# A minibinder against the tryptophan face of a bacterial FHA domain

A tryptophan on a β-strand is the landmark of this site on a bacterial FHA domain-containing protein. Its broad indole ring offers both a nonpolar surface and a hydrogen-bond donor. The starting binder, a 73-residue miniprotein, approaches it with its first and third helices.

Target sequence: MVKLVLSFQGVLVREYALDRPVLTIGRHQENDIVIDHMGVSGTHARVAVDGQSVILTDLRSTNGTYVNGHRVTEAELRPNDWISIGKHILTFKAGAR

Starting binder sequence: NKSSYSSEEDRRIAEEFSNLLADFLIGESDLSPEEVKREAERLIKRVSSGNPELRKRLENELDFFARFMAEDQ

Backbone model:
């Protein structure tokens, strides 16, 4: 089971199961993962599940998408990678709970 | 087989480092940001001398983490 854990300032906000081939991330409510906060683009990034691979893609966001402190356009996620979008963090968790 | 031994310890260090930061970021750690930084620094010091690339990557990640946590205050 794979999920993204949304947090703000070290506090859990919500967990999102990656149970679809693609989930979008952004400020607008039509996103699968909504981060309604300044500094997050309306449609900021997406996560695609391709077999055993989980691929994060920045969708030309204004402030960028970072994985483990490095700005990315596209990255394959590994367990415990932390994604920063604006002031929020999405942490990738995989494996049995 | 010294090469295999060194690689395994560095792998465990990298895993422990990732768990340390991830647990804090998702609210499952009792540590303060300062305690996380100190523990992370201890892990970085244990990286073998033959693996400067891993040491540099962990140092860069920790620097970003520390600035990220400080800038939100």
């Amino acid at each position: 089971m794979v999920k993204l854990v949304l947090s703000f300032q070290g506090v859990l906000v919500r967990e999102y199961a990656l149970d679809r081939p693609v989930l979008t991330i952004g400020r607008h409510q039509e996103n699968d993962i909504v981060i309604d906060h300044m500094g997050v683009s309306g449609t900021h990034a997406r996560v695609a599940v391709d077999g055993q691979s989980v691929i994060l893609t920045d969708l030309r966001s204004t402030n960028g998408t970072y994985v483990n402190g490095h700005r990315v356009t596209e990255a394959e996620l590994r367990p415990n990678d932390w994604i920063s979008i604006g002031k929020h963090i999405l942490t990738f968790k995989a494996g049995a709970r | 087989n010294k090469s295999s031994y060194s690689s395994e310890e560095d792998r465990r260090i990298a895993e422990e480092f990732s768990n340390l930061l991830a647990d804090f970021l998702i609210g499952e750690s009792d540590l303060s940001p300062e305690e996380v930084k100190r523990e992370a620094e201890r892990l970085i010091k244990r990286v073998s001398s033959g693996n400067p690339e891993l040491r540099k990557r962990l140092e860069n990640e920790l620097d970003f983490f520390a600035r990220f946590m400080a800038e939100d205050q």

All structures and all effects described here, whether favorable, unfavorable or neutral, are estimated by computation rather than measured. Each candidate carries one or more swaps in the binder and is compared with the reference, the best design up to that point.

## The helices on either side of the tryptophan

The first candidate combines Leu25→Lys with Asp72→His. In helix 1, Leu25 rests against the target's Trp82 and Ile89 and makes a backbone hydrogen bond to its Ser7, while the loop residue Asp72 has no steady partner. The pair is predicted to hurt binding severely, and no reliable bound arrangement emerges. Placing a charge against a nonpolar patch is the likely cost, although the two swaps are not separated.

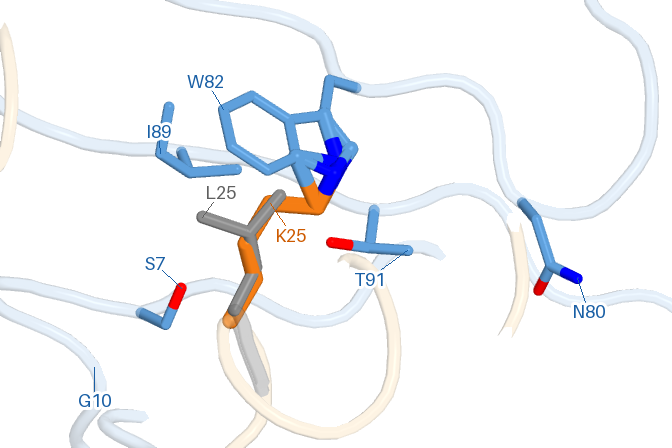
Leu25→Lys near the target's Ser7, Trp82 and Ile89, with the old side chain gray, the new one orange and target residues blue. Each close-up shows one of several predicted models, with close polar atoms joined by dashes; some don't hold up in repeat predictions, and the text doesn't count them.

Leu21→Tyr and Ile26→Phe alter helix 1, where Leu21 contacts the target's Trp82 and Ile26 its Val5 and Thr91. Relative to the reference, they make the modelled interaction far weaker. The binder cannot be placed with confidence, perhaps because one or both rings are too bulky to fit between helix and sheet.

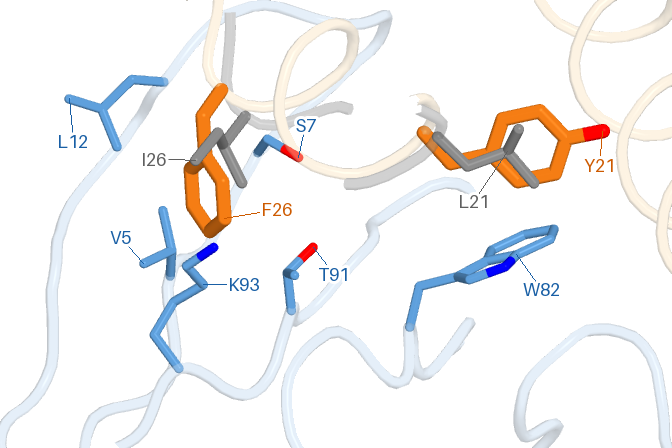
Ile26→Phe and Leu21→Tyr laid onto the earlier pose, near the target's Val5, Trp82 and Thr91.

Asn1→Ser changes a terminal residue with no lasting target contact, and Phe68→Leu a helix 3 residue lying against the target's Ser84, Lys87 and Ile89. Should the binder carry both, its predicted affinity rises, and this candidate becomes the reference. Leu68 keeps the contact with Ile89, and the binder's Ile26 now reaches the target's Lys93. Ser1 remains uninvolved, so a better fit of the smaller leucine is the more plausible, though unisolated, cause.

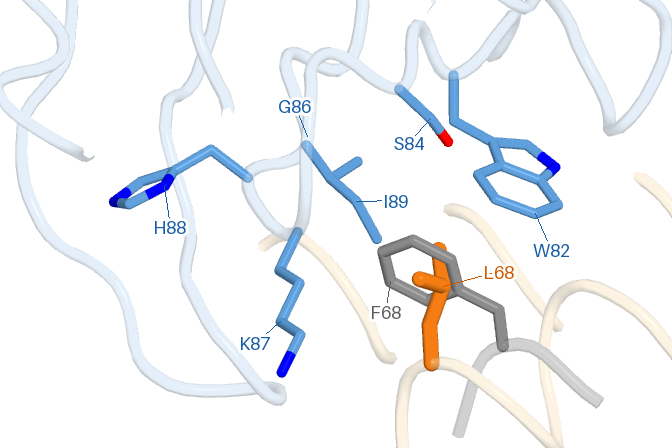
Phe68→Leu beside the target's Ser84, Lys87 and Ile89.

Consider next Ala14→Tyr, at a helix 1 position that makes no steady contact with the target. It is predicted to hurt binding greatly, leaving the complex without a dependable pose. The contacts do not explain this, but a large ring in place of a methyl group may disturb the binder's own fold or its approach to the target.

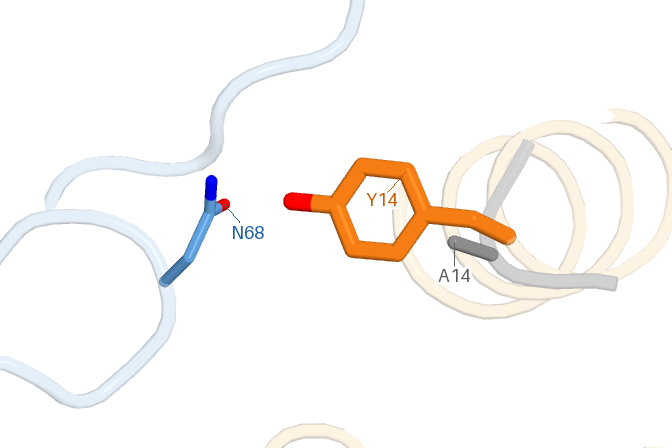
Ala14→Tyr with the target's Asn68.

## Helix 3 and the neighboring target loop

Phe64→Met and Leu68→Met come together. Phe64 spans the target's Tyr66, Gly69, Trp82 and Ser84, and Leu68 meets its Ile89. Compared with the reference, the computed interaction is much weaker, and the binder's position becomes uncertain. Methionine is nonpolar but flexible, and probably replaces neither a flat ring nor a branched chain well here. Either swap could be responsible.

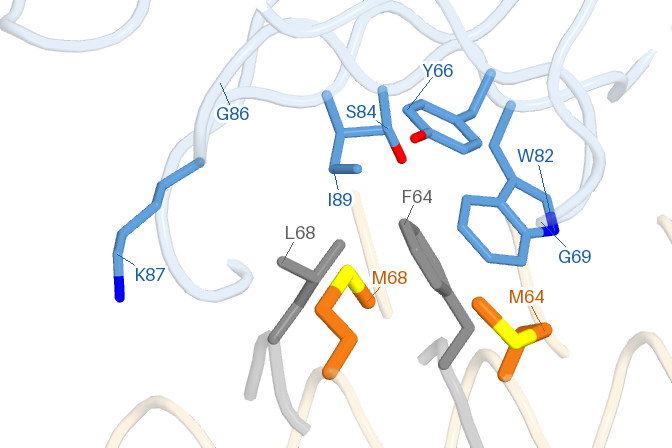
Phe64→Met and Leu68→Met among the target's Tyr66, Trp82, Ser84 and Ile89.

The next candidate pairs Glu61→Ala with Asp72→Asn. Glu61 lies against the target's Asn68 and Trp82 and hydrogen-bonds to the latter, whereas Asp72 only grazes its Gln9. With both swaps, expected affinity falls steeply. No convincing pose is found, plausibly because alanine leaves position 61 without a hydrogen-bonding side chain.

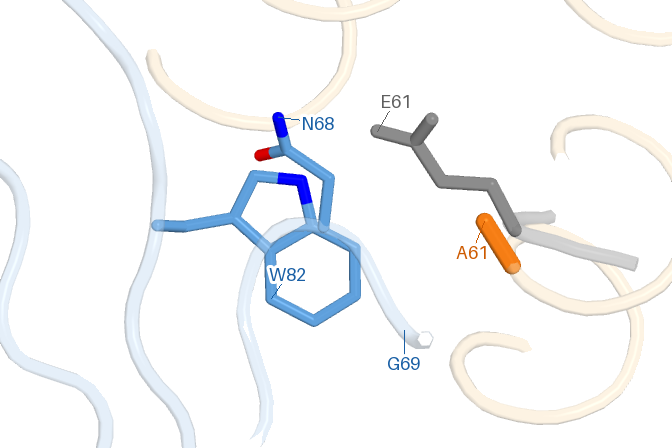
Glu61→Ala near the target's Asn68, Gly69 and Trp82.

Now take Arg57→Tyr with Glu61→Ser. Arg57 has no steady partner, and Glu61 still engages the target's Asn68 and Trp82. The combination is predicted to help binding and is adopted as the reference. Tyr57 lies against the target's His70 and forms a backbone hydrogen bond with it, while Ser61 bonds to His70 and the backbone of Asn68. The binder's Asn60 also meets His70, and its Gly27 regains a backbone bond with the target's Gly10. Contacts from Ile26 to the target's Lys93 and from Met69 to its Gln9 lapse. The gain probably comes from recruiting the histidine loop, with the credit shared between the swaps.

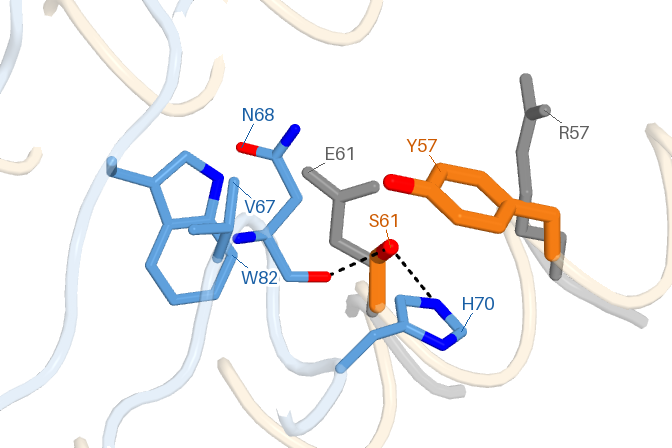
Glu61→Ser and Arg57→Tyr with the target's Asn68, His70 and Trp82.

Phe65→Tyr adds a hydroxyl to a helix 3 ring that leans on the target's Trp82. Relative to the reference, it makes the predicted interaction weaker. Tyr65 retains only a glancing contact with the indole, suggesting that the polar group is poorly accommodated and displaces the ring.

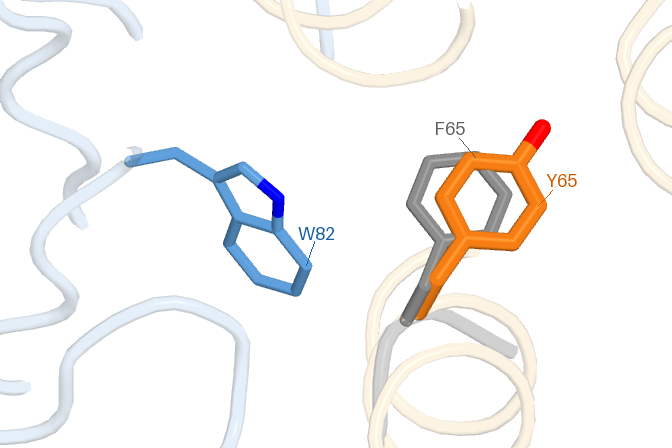
Phe65→Tyr beside the target's Trp82.

Tyr57→Met replaces the ring that lies against the target's His70, at a residue that also makes a backbone hydrogen bond to it. Should the binder carry this swap alone, its computed affinity drops sharply. Met57 preserves both contacts, although the binder's Ser61 loses its bond to His70. So small a change in contacts hardly accounts for the size of the effect. A rigid aromatic ring may support the histidine in a way that a flexible chain cannot.

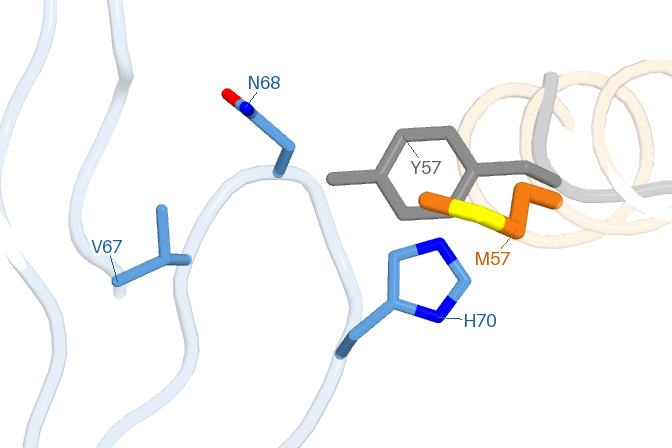
Tyr57→Met near the target's Val67, Asn68 and His70.

## Across the sheet and its edges

Consider Ile26→Ala together with Asn60→Val. Ile26 covers the target's Val5 and Thr91, and Asn60 touches its His70. Predicted binding is essentially unchanged, so the reference stands. Both new residues keep these partners. The binder's Ser18 gains a hydrogen bond to the backbone of the target's Asn80, and its Glu28 a salt bridge to Lys93, while Ser61 loses its bond to His70 and Phe65 its contact with Trp82. These shifts may offset one another, and neither position appears to need its original side chain.

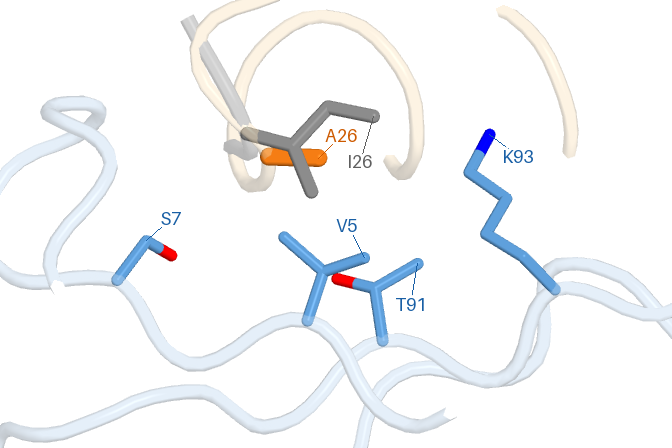
Ile26→Ala over the target's Val5 and Thr91.

Leu25→Phe and Tyr57→Glu affect the residue set against the target's Trp82 and Ile89 and the one resting on its His70. Against the reference, the modelled interaction is weaker. Phe25 keeps the leucine's contacts, but Glu57 holds only the backbone hydrogen bond to His70. The binder's Ser18 gains a bond to the target's Asn80 backbone, while Gly27, Ser61 and Phe65 lose their links to the target's Gly10, His70 and Trp82, respectively. Crowding at 25 and loss of the ring at 57 could both contribute.

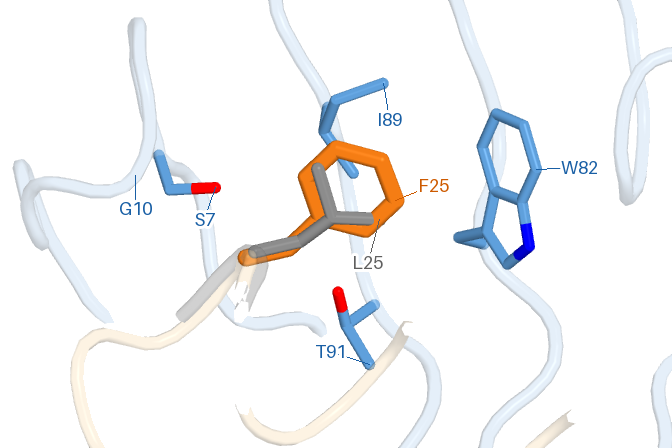
Leu25→Phe near the target's Ser7, Trp82 and Ile89.

Another candidate carries Leu21→Val, Ile26→Tyr and Leu68→Tyr. The original residues contact, in turn, the target's Trp82, its Val5 and Thr91, and its Lys87 and Ile89. With all three swaps, predicted affinity falls a long way, and no trustworthy pose remains. No single cause can be assigned, but the result agrees with the earlier signs that aromatic bulk suits neither 26 nor 68.

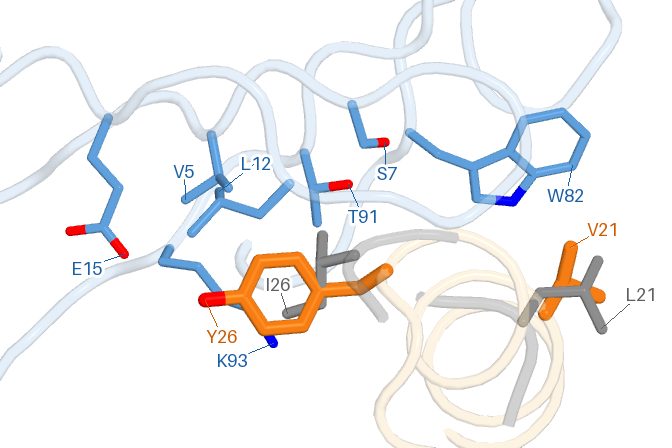
Ile26→Tyr and Leu21→Val near the target's Val5, Trp82 and Thr91.

Next come Leu25→Met, Leu68→Val and Asp72→Gln. The two leucines share the target's Ile89, with Leu25 also at its Ser7 and Trp82 and Leu68 at its Lys87, while Asp72 here contacts its Gln9. The set is predicted to hurt binding badly. Met25 keeps the same partners, but Val68 scarcely reaches Lys87 and Ile89, and Gln72 has no lasting contact. Valine may be too short for this position, although the other swaps could share the blame.

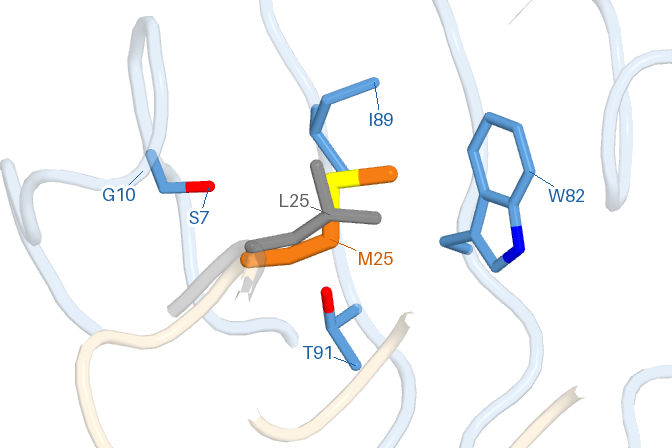
Leu25→Met near the target's Ser7, Trp82 and Ile89.

Asp23→Tyr, Tyr57→Ser and Phe65→Arg involve both helices. Asp23 brushes the target's Lys93, Tyr57 engages its His70, and Phe65 its Trp82. Relative to the reference, the computed interaction is far weaker, with no well-defined placement of the binder. The loss of two aromatic contacts is a likely reason, since each position has already proved sensitive to a single swap.

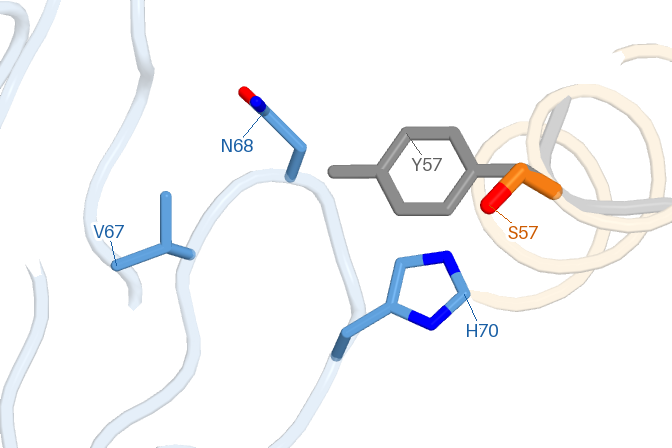
Tyr57→Ser laid onto the earlier pose, near the target's Val67, Asn68 and His70.

## The rim and the binder's outer positions

Asn19→Val changes a helix 1 residue that hydrogen-bonds to the target's Asn80. Should the binder carry it, expected affinity rises, and the swap is carried forward into a new reference. Val19 makes only faint contact with Asn80, so the contacts do not explain the gain. An exposed hydrogen bond competes with water and may have been worth little.

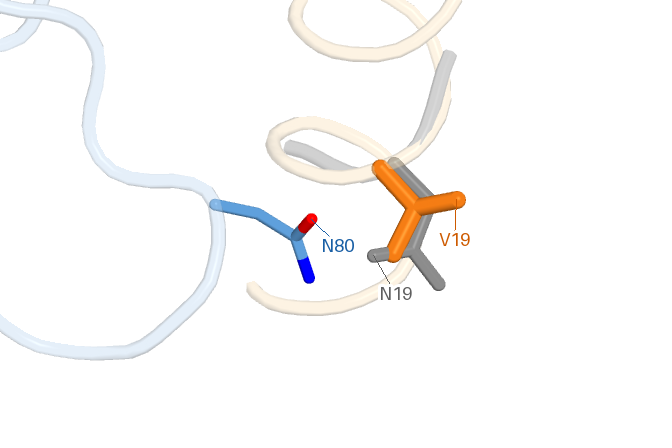
Asn19→Val beside the target's Asn80.

Consider Lys2→Pro, Asp30→Lys and Pro33→Leu, the first two in loops and the third in helix 2. None of the original residues steadily touches the target. Together the swaps are predicted to help binding, and all three enter the reference. The new residues also make no steady contact, but a salt bridge appears between the binder's Glu71 and the target's Lys87. The effect is presumably indirect, through the binder's shape or charge, and cannot be traced to one swap.

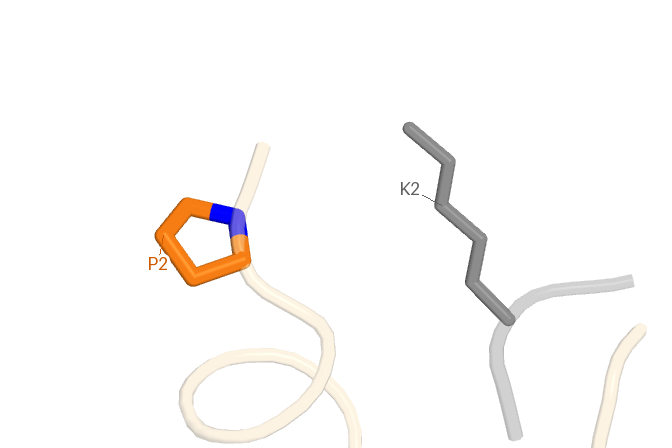
Lys2→Pro, with the old binder laid onto the new pose and no target residue close enough to be drawn.

Asn60→Ala and Asp72→Asn alter a contact with the target's His70 and a marginal one with its Gln9. Compared with the reference, which is retained, the predicted interaction is neither stronger nor weaker. Ala60 just grazes His70, and Asn72 has no steady partner. Both side chains seem dispensable, which points to Glu61→Ala as the likelier cause of the earlier loss that also involved Asp72→Asn.

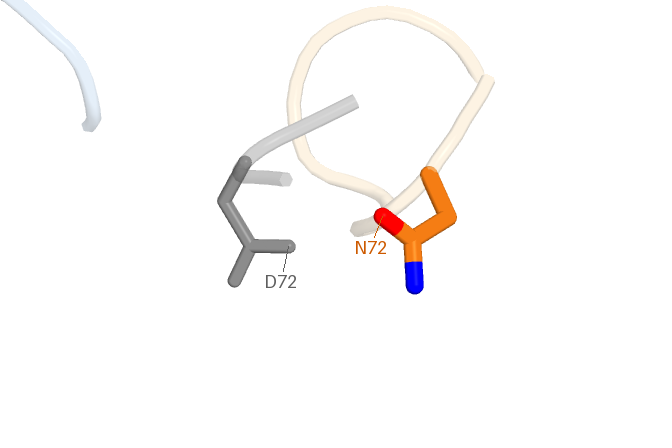
Asp72→Asn, with the old binder laid onto the new pose and no target residue near enough to be shown.

## The histidine loop and its surroundings

Tyr57→Arg restores the starting residue, accompanied by Ser61→Ala. Tyr57 now lies against the target's Asn68 as well as His70, keeping its backbone bond to the latter, and Ser61 hydrogen-bonds to both. With these swaps, modelled affinity falls. Arg57 only skims His70, Ala61 hardly meets the target's Asn68 and Trp82, and the binder's Glu71 loses its salt bridge to Lys87. Removing both ring and hydroxyl appears to release the loop.

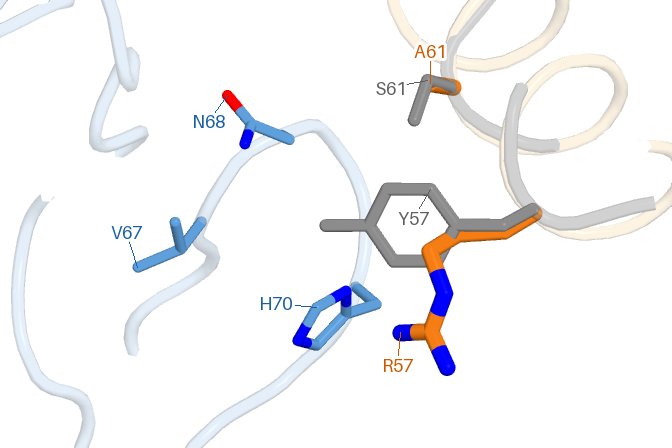
Tyr57→Arg and Ser61→Ala near the target's Val67, Asn68 and His70.

Take Ser48→Asp, at a loop position without steady target contact, together with Asn60→Ala, at a residue touching the target's His70. The pair leaves predicted binding about the same and is not adopted. Asp48 finds no partner, and Ala60 keeps only a light touch on the histidine, again suggesting that position 60 contributes little.

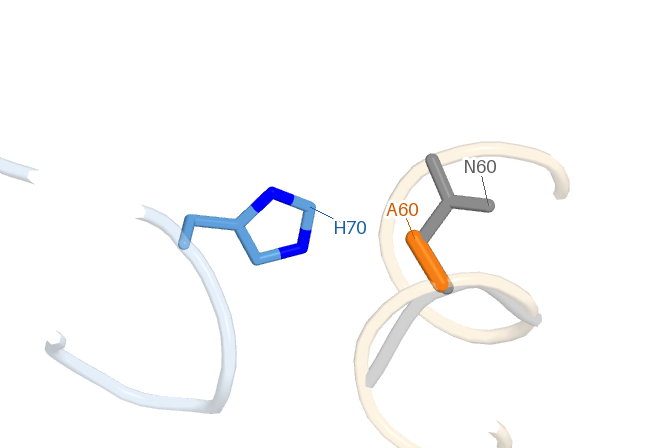
Asn60→Ala beside the target's His70.

## What the target asks of a binder

The best design overall is the reference established by Lys2→Pro, Asp30→Lys and Pro33→Leu, which also carries Asn1→Ser, Asn19→Val, Arg57→Tyr, Glu61→Ser and Phe68→Leu. It is predicted to bind far better than the starting design, with a confidently modelled interface.

Final binder sequence: SPSSYSSEEDRRIAEEFSVLLADFLIGESKLSLEEVKREAERLIKRVSSGNPELRKYLENSLDFFARLMAEDQ

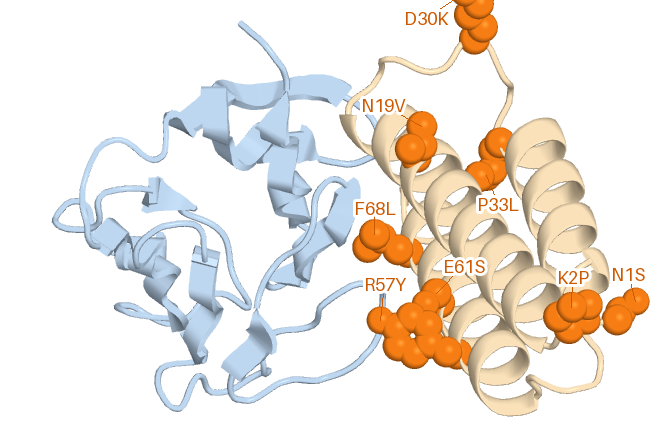
The whole final complex, with the target pale blue, the binder pale orange and side chains that differ from the start shown as orange spheres.

The predictions favor a closely fitted nonpolar collar around the target's Trp82, supplied by the binder's Leu21, Leu25, Phe64 and Phe65, with Leu25 and Leu68 covering the target's Ile89. The evidence is most direct at 65, where even an added hydroxyl is unfavorable, while the other positions are only varied in combination. At the target's His70 loop, the predictions favor tyrosine at binder position 57, for which methionine is a poor substitute, paired with a small hydrogen-bonding serine at 61.

Around this core, the final model has backbone hydrogen bonds from the binder's Leu25 and Gly27 to the target's Ser7 and Gly10, and salt bridges from its Asp23 and Glu71 to the target's Lys93 and Lys87. Valine is preferred to asparagine at binder position 19, position 26 accepts isoleucine or alanine, and positions 48 and 60 appear tolerant.

The predictions argue against a large ring at 14 and, less directly, against new aromatic bulk at 21, 25, 26 or 68, charge at 25 or 65, and alanine at 61. Across the site, they favor side chains of well-matched shape over those that are merely larger or similarly nonpolar.